Biochemist: What surface does this minibinder cover on its target, a DUF427 domain-containing protein from Gammaproteobacteria?

The target is: MSDTDRIAIHDAAGTSQVFWGEHQIAKTTAARVLAETGYPERLYIPMDAVATDMLVVSDTMTHCPYKGDATYYHVHIDGEQLDDAAWCYARPIDAVAAIAGHLAFDHHALTIERPD

The 94-residue starting binder is: MRSLKSLEKLIEEGKKLISDEFEIYAEINGKYLEVIIEQKEPDEDGYISRVSAYLNLETKEIRSPPEVYYVPSDSYPSSHIRLAKKILREYLKQ

Predicted structure:
């Protein structure tokens, strides 16, 4: 499998939304989907569609050799917090430039909705 | 007083929550207790996914390491980092 086949990115159809209970964290028609061979698809939401007052920067950082460096965020609402529930590749490697400045979310307490 | 046996039990419970492609273990480095979640086999390019959290045994602060997590996919690292921190928080409650 070549590096060019490992990751594909396409536009998400329709409206993508992220909720924590009744709190809407994100809503956009401009999300992107990252498909990585051997793994479930990952929704990436433009930062400007995220309620950033509900995010706190985490000290967690990771490096993916196929994507670049990710910074992490806690979701924080009304004194409650979901640790390390979101991440962003601000300056990804060229092969995945389409997710630059997009946030992905992963936490069992979040509802992540795609129409398709 | 907390023991290594109680930590081993928390680790065994944590293993039930993740894929068997990964291992969880702990190490002590000076005043730091680290819980590591690491892929058992390298990928085709030789990368091994590894994330961890550290407990400072003197201050009781839990944090991520500041550098060099190699995570060749973003499918697991958020949940694994949370699990490592949870194991350390539960250990502190013992």
């Amino acid at each position: 499998m070549s590096d060019t086949d490992r990751i594909a990115i396409h536009d998400a159809a329709g409206t993508s939304q992220v909720f924590w209970g009744e709190h809407q964290i994100a809503k956009t028609t401009a999300a992107r989907v990252l498909a990585e061979t051997g793994y479930p698809e990952r929704l990436y939401i433009p930062m400007d569609a995220v309620a950033t007052d509900m995010l706190v920067v985490s000290d967690t950082m990771t490096h993916c050799p196929y994507k670049g460096d990710a910074t992490y965020y806690h979701v924080h609402i009304d004194g409650e917090q979901l640790d390390d529930a979101a991440w962003c590749y601000a300056r990804p490697i060229d092969a995945v430039a389409a997710i630059a400045g997009h946030l992905a979310f992963d936490h069992h307490a979040l509802t992540i909705e795609r129409p398709d | 007083m907390r023991s290594l046996k109680s930590l081993e039990k928390l680790i065994e419970e944590g293993k039930k929550l993740i894929s068997d492609e990964f291992e969880i273990y702990a190490e002590i480095n000076g005043k730091y207790l680290e819980v590591i979640i690491e892929q058992k086999e390298p990928d085709e390019d030789g990368y091994i996914s590894r994330v961890s959290a550290y407990l400072n045994l003197e201050t009781k602060e839990i944090r991520s390491p500041p550098e060099v997590y190699y995570v060749p996919s973003d499918s697991y690292p958020s949940s694994h980092i949370r699990l490592a921190k949870k194991i350390l928080r539960e250990y502190l409650k013992q």

Structural biologist: It covers mostly strands and loops, rich in aromatic and acidic residues. Binder loops lie over the target's His63, Tyr66 and Tyr39, while the binder's second helix faces target Asp83, Asp84, Trp87 and Asp106. All structures and binding outcomes here are computed predictions, not measurements.

Biochemist: What does p.Lys85Asn do to the starting design?

Structural biologist: Predicted affinity decreases sharply. Lys85, on the binder's second helix, forms a salt bridge with target Asp84. Asparagine is shorter and neutral, so it probably cannot replace that pairing, and the variant has no reliable placement on the target.

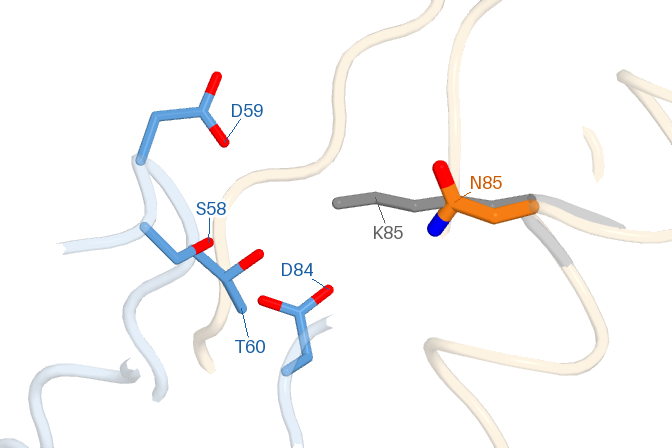
The p.Lys85Asn variant laid onto the earlier pose, with the old side chain gray, the new one orange, and target residues including Thr60 and Asp84 blue. Dashes in these pictures mark polar contacts in a single prediction; the text counts only contacts that most of the models share.

Biochemist: And p.Glu44Asp, in a binder loop?

Structural biologist: It scores below the running best, still the starting design. Glu44 only grazes target Met1, and the shorter aspartate makes no lasting contact. Elsewhere, binder Ser73 loses its hydrogen bond to target Glu36, so the cost may be indirect.

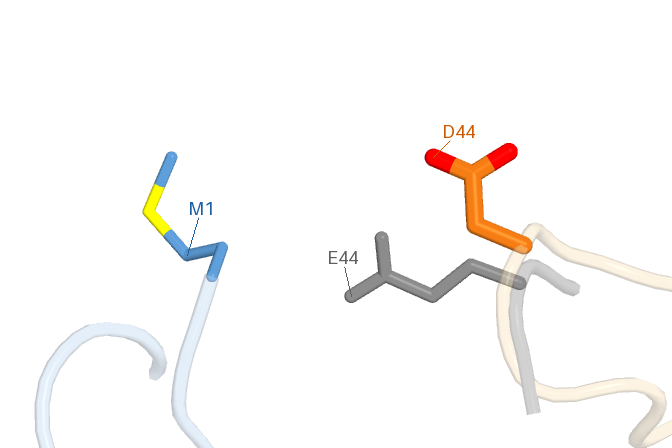
The p.Glu44Asp change beside target Met1.

Biochemist: How does p.Lys85Tyr fare?

Structural biologist: It is expected to be a much weaker binder, with no dependable bound arrangement. Tyrosine is longer than asparagine but also uncharged, which suggests that size cannot replace the salt bridge to target Asp84.

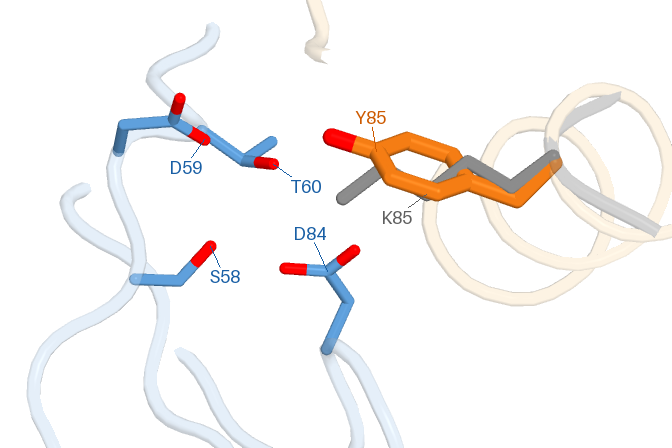
The p.Lys85Tyr variant overlaid on the earlier pose, near target Thr60 and Asp84.

Biochemist: What about p.Val71Leu?

Structural biologist: The modelled interface deteriorates. In the binder's loop, Val71 rests against target Thr62 and hydrogen-bonds backbone to backbone with target His63. Leucine keeps neither contact and merely brushes target Cys64. Valine branches close to the backbone and favors extended conformations, which may suit this strand-like pairing.

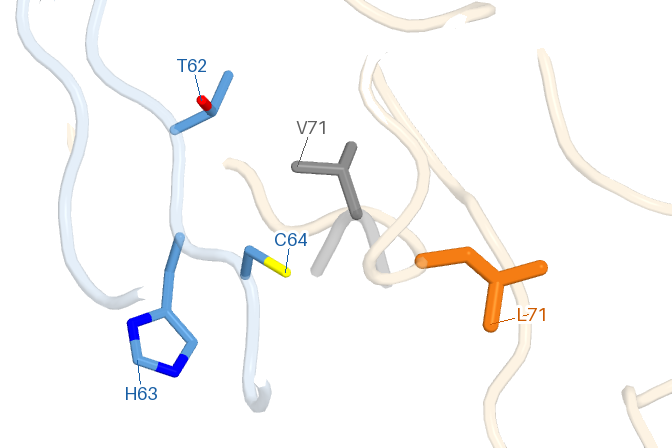
The p.Val71Leu change with target Thr62, His63 and Cys64.

Biochemist: What happens with p.Arg89Glu?

Structural biologist: It is predicted to diminish binding. Arg89 on the binder's helix forms a salt bridge with target Asp83, whereas glutamate puts a negative charge beside that acid. Binder Val68 gains contact with target Thr62, apparently too little to offset the repulsion.

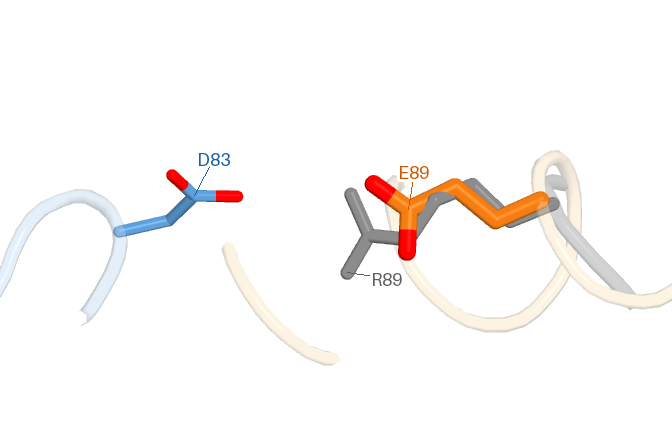
The p.Arg89Glu change beside target Asp83.

Biochemist: And p.Ser78Thr, on the same helix?

Structural biologist: Predicted affinity decreases. Ser78 hydrogen-bonds to the backbone of target Asp84 and Asp106 and sits against target Trp87. Threonine keeps the tryptophan contact but loses the hydrogen bonds, perhaps because its extra methyl displaces the hydroxyl. A new salt bridge from binder Asp74 to target Lys67 does not compensate.

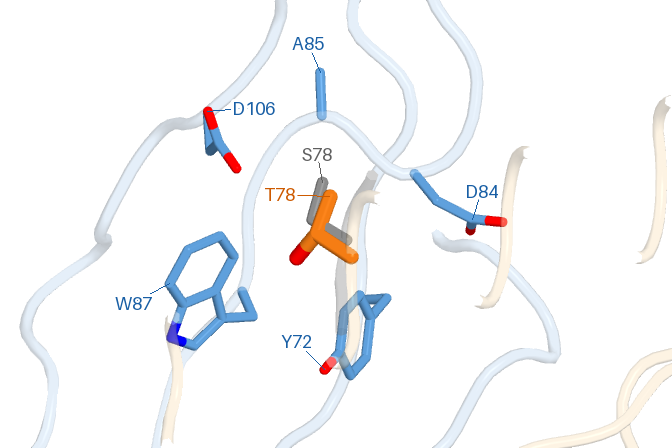
The p.Ser78Thr change among target Asp84, Trp87 and Asp106.

Biochemist: What does p.Ser78Leu do?

Structural biologist: It scores far below the running best and cannot be placed with confidence. Leucine has no hydroxyl to offer the target's backbone, and it is probably too bulky for the space serine occupies.

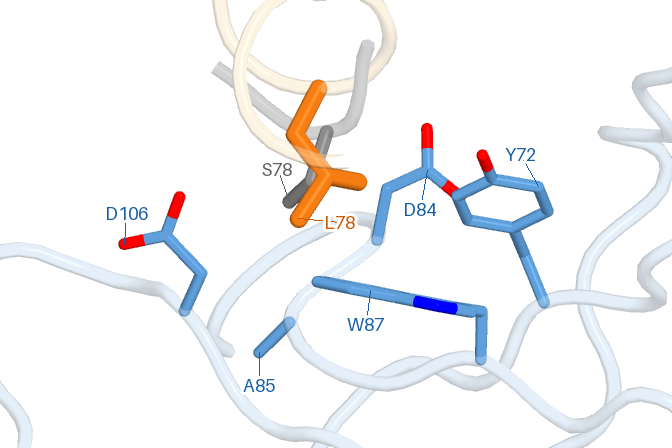
The p.Ser78Leu change with target Asp84, Trp87 and Asp106.

Biochemist: How does the trial of p.Arg82Pro turn out?

Structural biologist: The modelled interface deteriorates severely, leaving no trustworthy complex. Binder Arg82 lies against target Asp83 and His107 and hydrogen-bonds to the backbone of target Asp84 and Asp106. Proline cannot donate those bonds and may also distort the helix.

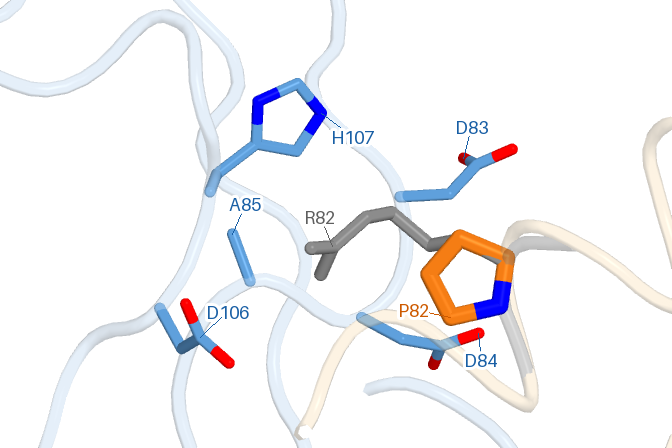
The p.Arg82Pro variant laid onto the earlier pose, near target Asp83, Asp84, Asp106 and His107.

Biochemist: And p.Ser79Arg?

Structural biologist: Predicted affinity decreases steeply. Ser79, on the binder's helix, only skims target Asp106. Arginine might seem a natural partner for that acid, but no convincing bound position emerges. Crowding, or repulsion from nearby target Arg42, could be responsible, though the contacts do not settle it.

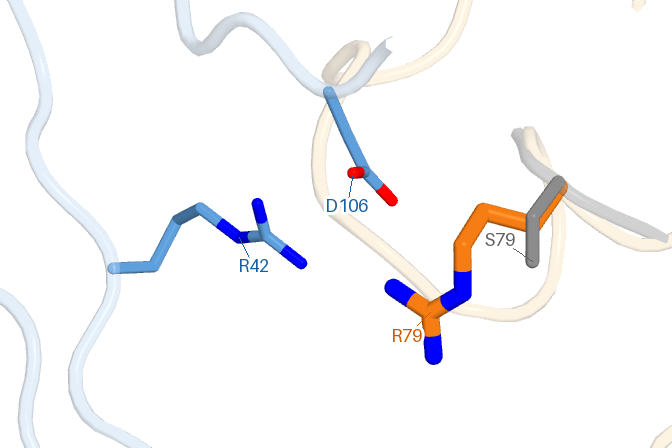
The p.Ser79Arg variant overlaid on the earlier pose, with target Arg42 and Asp106.

Biochemist: What comes of p.Arg82Ser?

Structural biologist: It is expected to be a far weaker binder, and its placement is uncertain. Serine disturbs a helix less than proline does, so the likelier problem is losing arginine's long reach to the target's backbone.

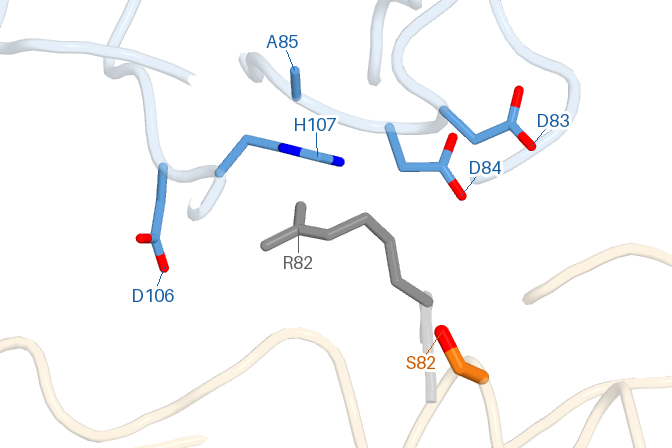
The p.Arg82Ser change with target Asp83, Asp84, Asp106 and His107.

Biochemist: What about p.Ile81Gln?

Structural biologist: This change is predicted to diminish binding greatly, with no reliable docking. Ile81 extends from the binder's helix onto target Thr60 and Tyr72. Its branched hydrocarbon suits a methyl group and an aromatic ring, which a flexible, polar glutamine presumably covers poorly.

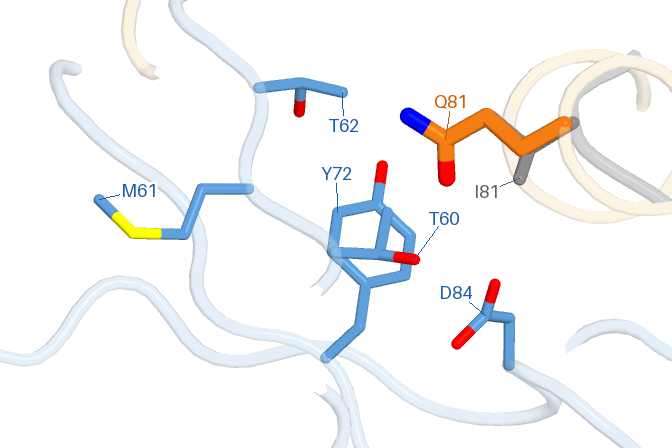
The p.Ile81Gln change near target Thr60, Tyr72 and Asp84.

Biochemist: And p.Pro72Leu, in the binder's loop?

Structural biologist: The modelled interface improves, and this becomes the running best. Proline touches target Tyr66; leucine instead leans on target Pro65 and hydrogen-bonds through its backbone to target Arg6. Binder Ser64 gains contact with target Asp59, and binder Val68 with target Met61 and Thr62, although binder Asp74 loses its hydrogen bond to target Trp87. Removing proline's ring may let the loop settle more closely.

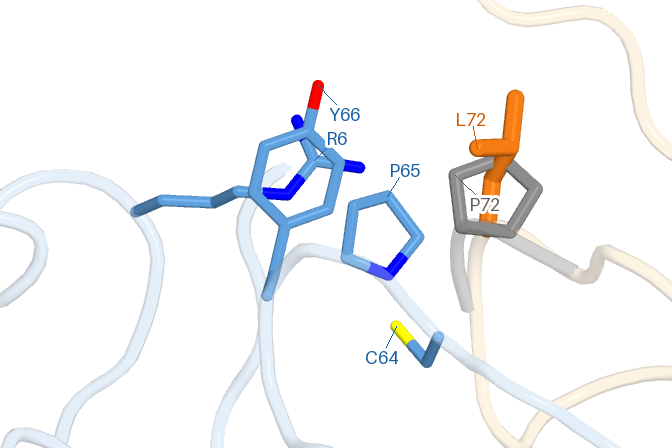
The p.Pro72Leu change with target Arg6, Pro65 and Tyr66.

Biochemist: On that background, what does p.Val71Ala do?

Structural biologist: It scores far below the running best. Alanine keeps the backbone bond to target His63 but loses valine's contacts with target Thr62 and Cys64. Binder Val68 also comes away from target Met61, Thr62 and His63. Since leucine fares poorly too, valine's particular shape seems to seat this loop.

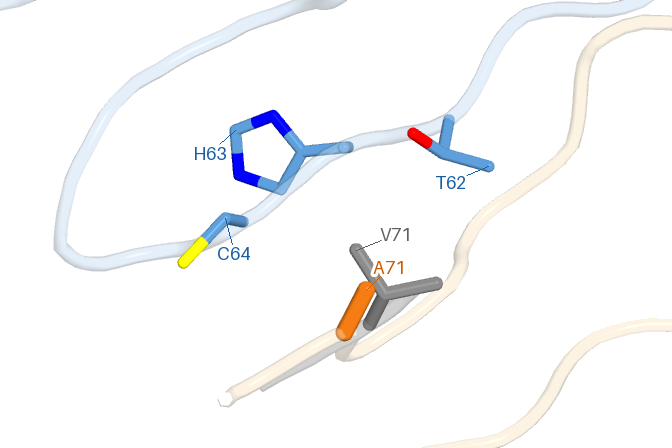
The p.Val71Ala change beside target Thr62, His63 and Cys64.

Biochemist: How does p.Asn29Asp fare?

Structural biologist: Predicted affinity increases, so it joins p.Pro72Leu in the running best. Position 29 is on the binder's first strand, where neither residue makes a persistent target contact. Binder Ser73 loses its hydrogen bond to target Glu36, and binder Tyr76 its contact with target Tyr39. The contacts do not explain the gain.

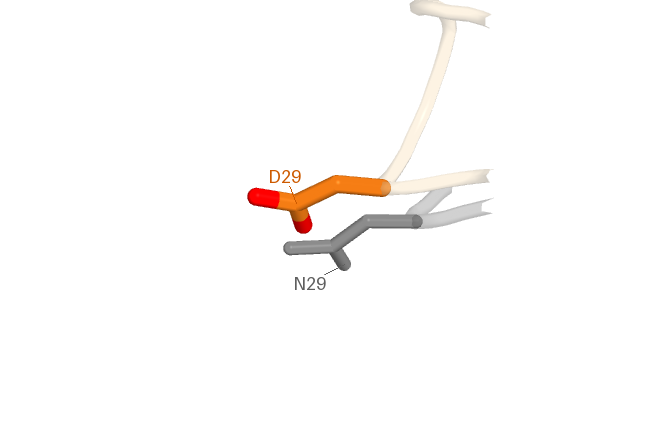
The p.Asn29Asp change, with no target residue close enough to draw.

Biochemist: What happens with p.Arg82Ile?

Structural biologist: The modelled interface deteriorates badly, with no credible bound arrangement. In the running best, Arg82 hydrogen-bonds to the backbone of target Asp83 as well as Asp84 and Asp106. Isoleucine offers only nonpolar bulk, which apparently cannot substitute.

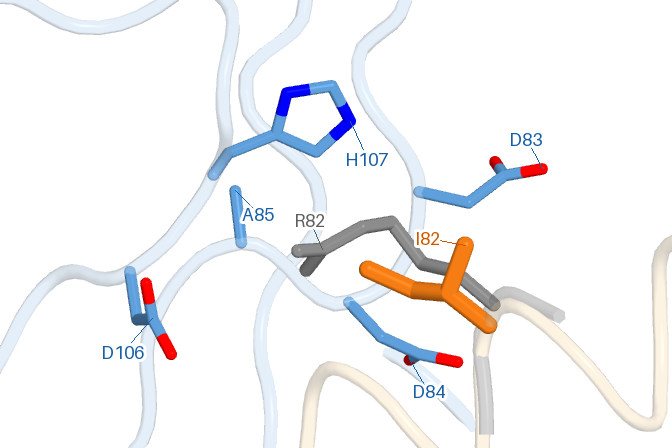
The p.Arg82Ile change among target Asp83, Asp84, Asp106 and His107.

Biochemist: And p.Lys85Arg?

Structural biologist: It is expected to be a weaker binder than the running best. Arginine keeps the salt bridge to target Asp84 and also pairs with target Asp59, so the contacts do not account for the decline. Still, the penalty is smaller than with asparagine or tyrosine, consistent with positive charge mattering here.

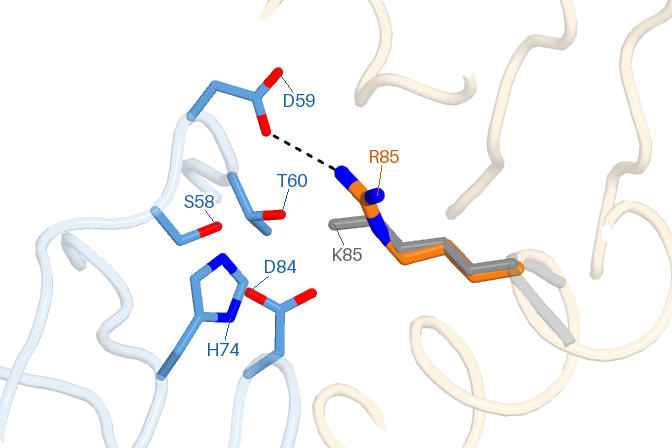
The p.Lys85Arg change with target Asp59 and Asp84.

Biochemist: What does p.Leu72Phe do?

Structural biologist: Predicted affinity decreases. Phenylalanine retains the backbone hydrogen bond to target Arg6 but loses leucine's contact with target Pro65, perhaps because a rigid, flat ring fits there less well. Binder Lys85 gains a hydrogen bond to target Thr60 without making up the difference.

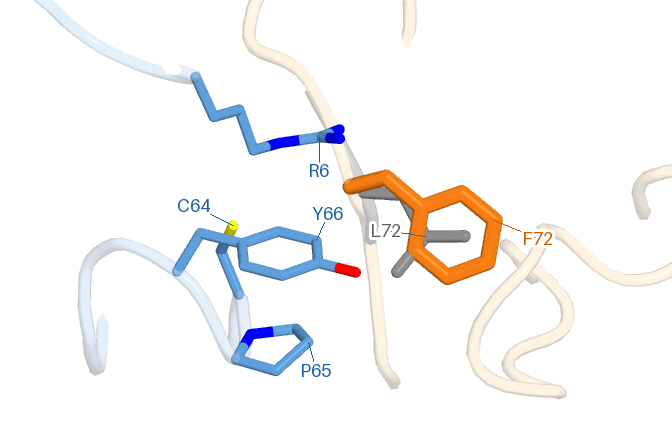
The p.Leu72Phe change near target Arg6, Pro65 and Tyr66.

Biochemist: What about p.Ser78Asp?

Structural biologist: It is predicted to diminish binding drastically, and the variant finds no well-defined position. Serine's hydroxyl can donate a hydrogen bond to the target's backbone. Aspartate ordinarily cannot, and its charge is probably unwelcome near target Asp84 and Asp106.

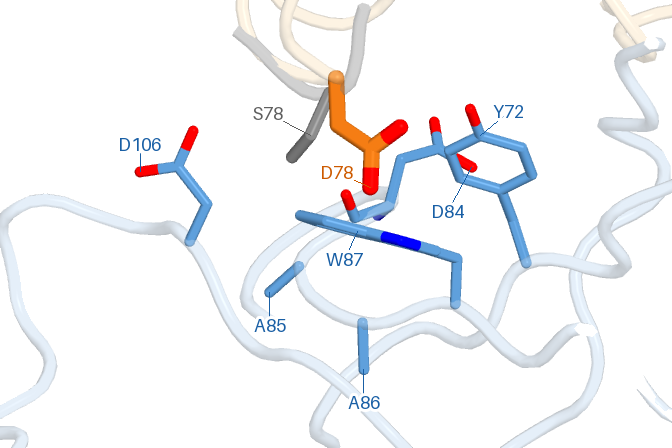
The p.Ser78Asp variant laid onto the earlier pose, with target Asp84, Trp87 and Asp106.

Biochemist: How does p.Arg82Lys turn out?

Structural biologist: It scores far below the running best, with no dependable placement. Lysine preserves the charge, so charge alone seems insufficient. Arginine's broad, flat guanidinium group can donate hydrogen bonds in several directions, probably spanning the target's backbone groups in a way lysine's amine cannot.

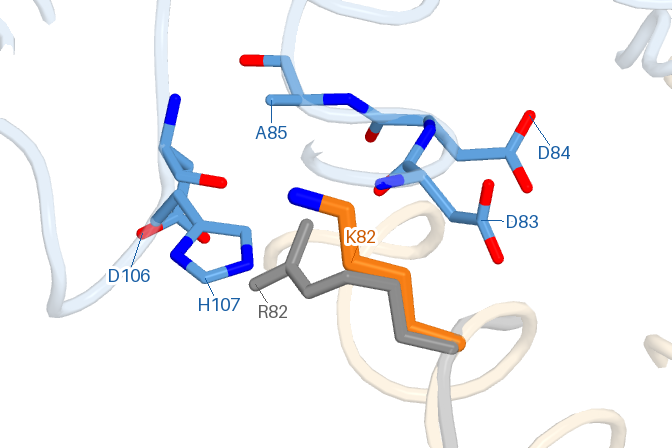
The p.Arg82Lys variant overlaid on the earlier pose, near target Asp83, Asp84, Asp106 and His107.

Biochemist: Which design is best overall?

Structural biologist: The one carrying p.Asn29Asp and p.Pro72Leu. It is expected to be a much stronger binder than the starting design, and its interface is confidently predicted.

Its sequence is: MRSLKSLEKLIEEGKKLISDEFEIYAEIDGKYLEVIIEQKEPDEDGYISRVSAYLNLETKEIRSPPEVYYVLSDSYPSSHIRLAKKILREYLKQ

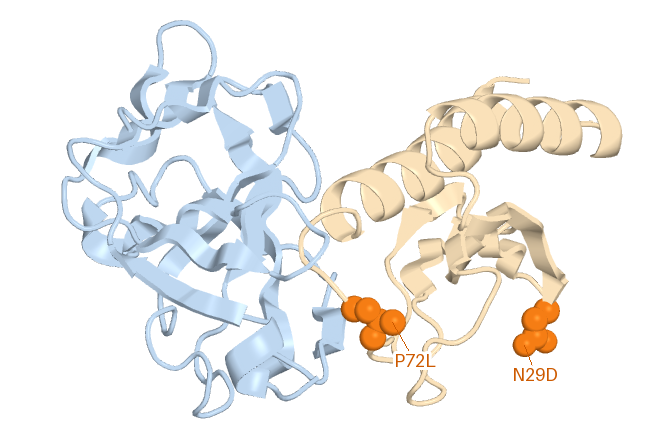
The whole final complex, with the target pale blue, the binder pale orange, and the changed binder side chains Asp29 and Leu72 as orange spheres.

Biochemist: So what does this target want from a binder?

Structural biologist: On the binder's helix, the predictions favor a small hydroxyl at Ser78 and a guanidinium at Arg82, both bonding to the target's backbone, with nonpolar Ile81 against target Thr60 and Tyr72. They also favor positive charges at binder Lys85 and Arg89, opposite target Asp84 and Asp83.

In the binder's loop, they favor compact, branched Val71 where the backbones pair at target His63, and aliphatic Leu72 against target Pro65. Binder Ser64, Val68 and Asp74 also sit in the final interface, though no trial tests them directly. Binder Asp29 is favored for reasons that remain unclear.

The predictions argue against acids at binder positions 78 and 89, larger side chains at 78 and arginine at 79, a polar amide at 81, and losing the charge at 85. Even conservative swaps, such as serine to threonine at 78 or arginine to lysine at 82, lower predicted affinity, so this surface appears to need the particular shape and hydrogen-bond geometry as well as complementary charge.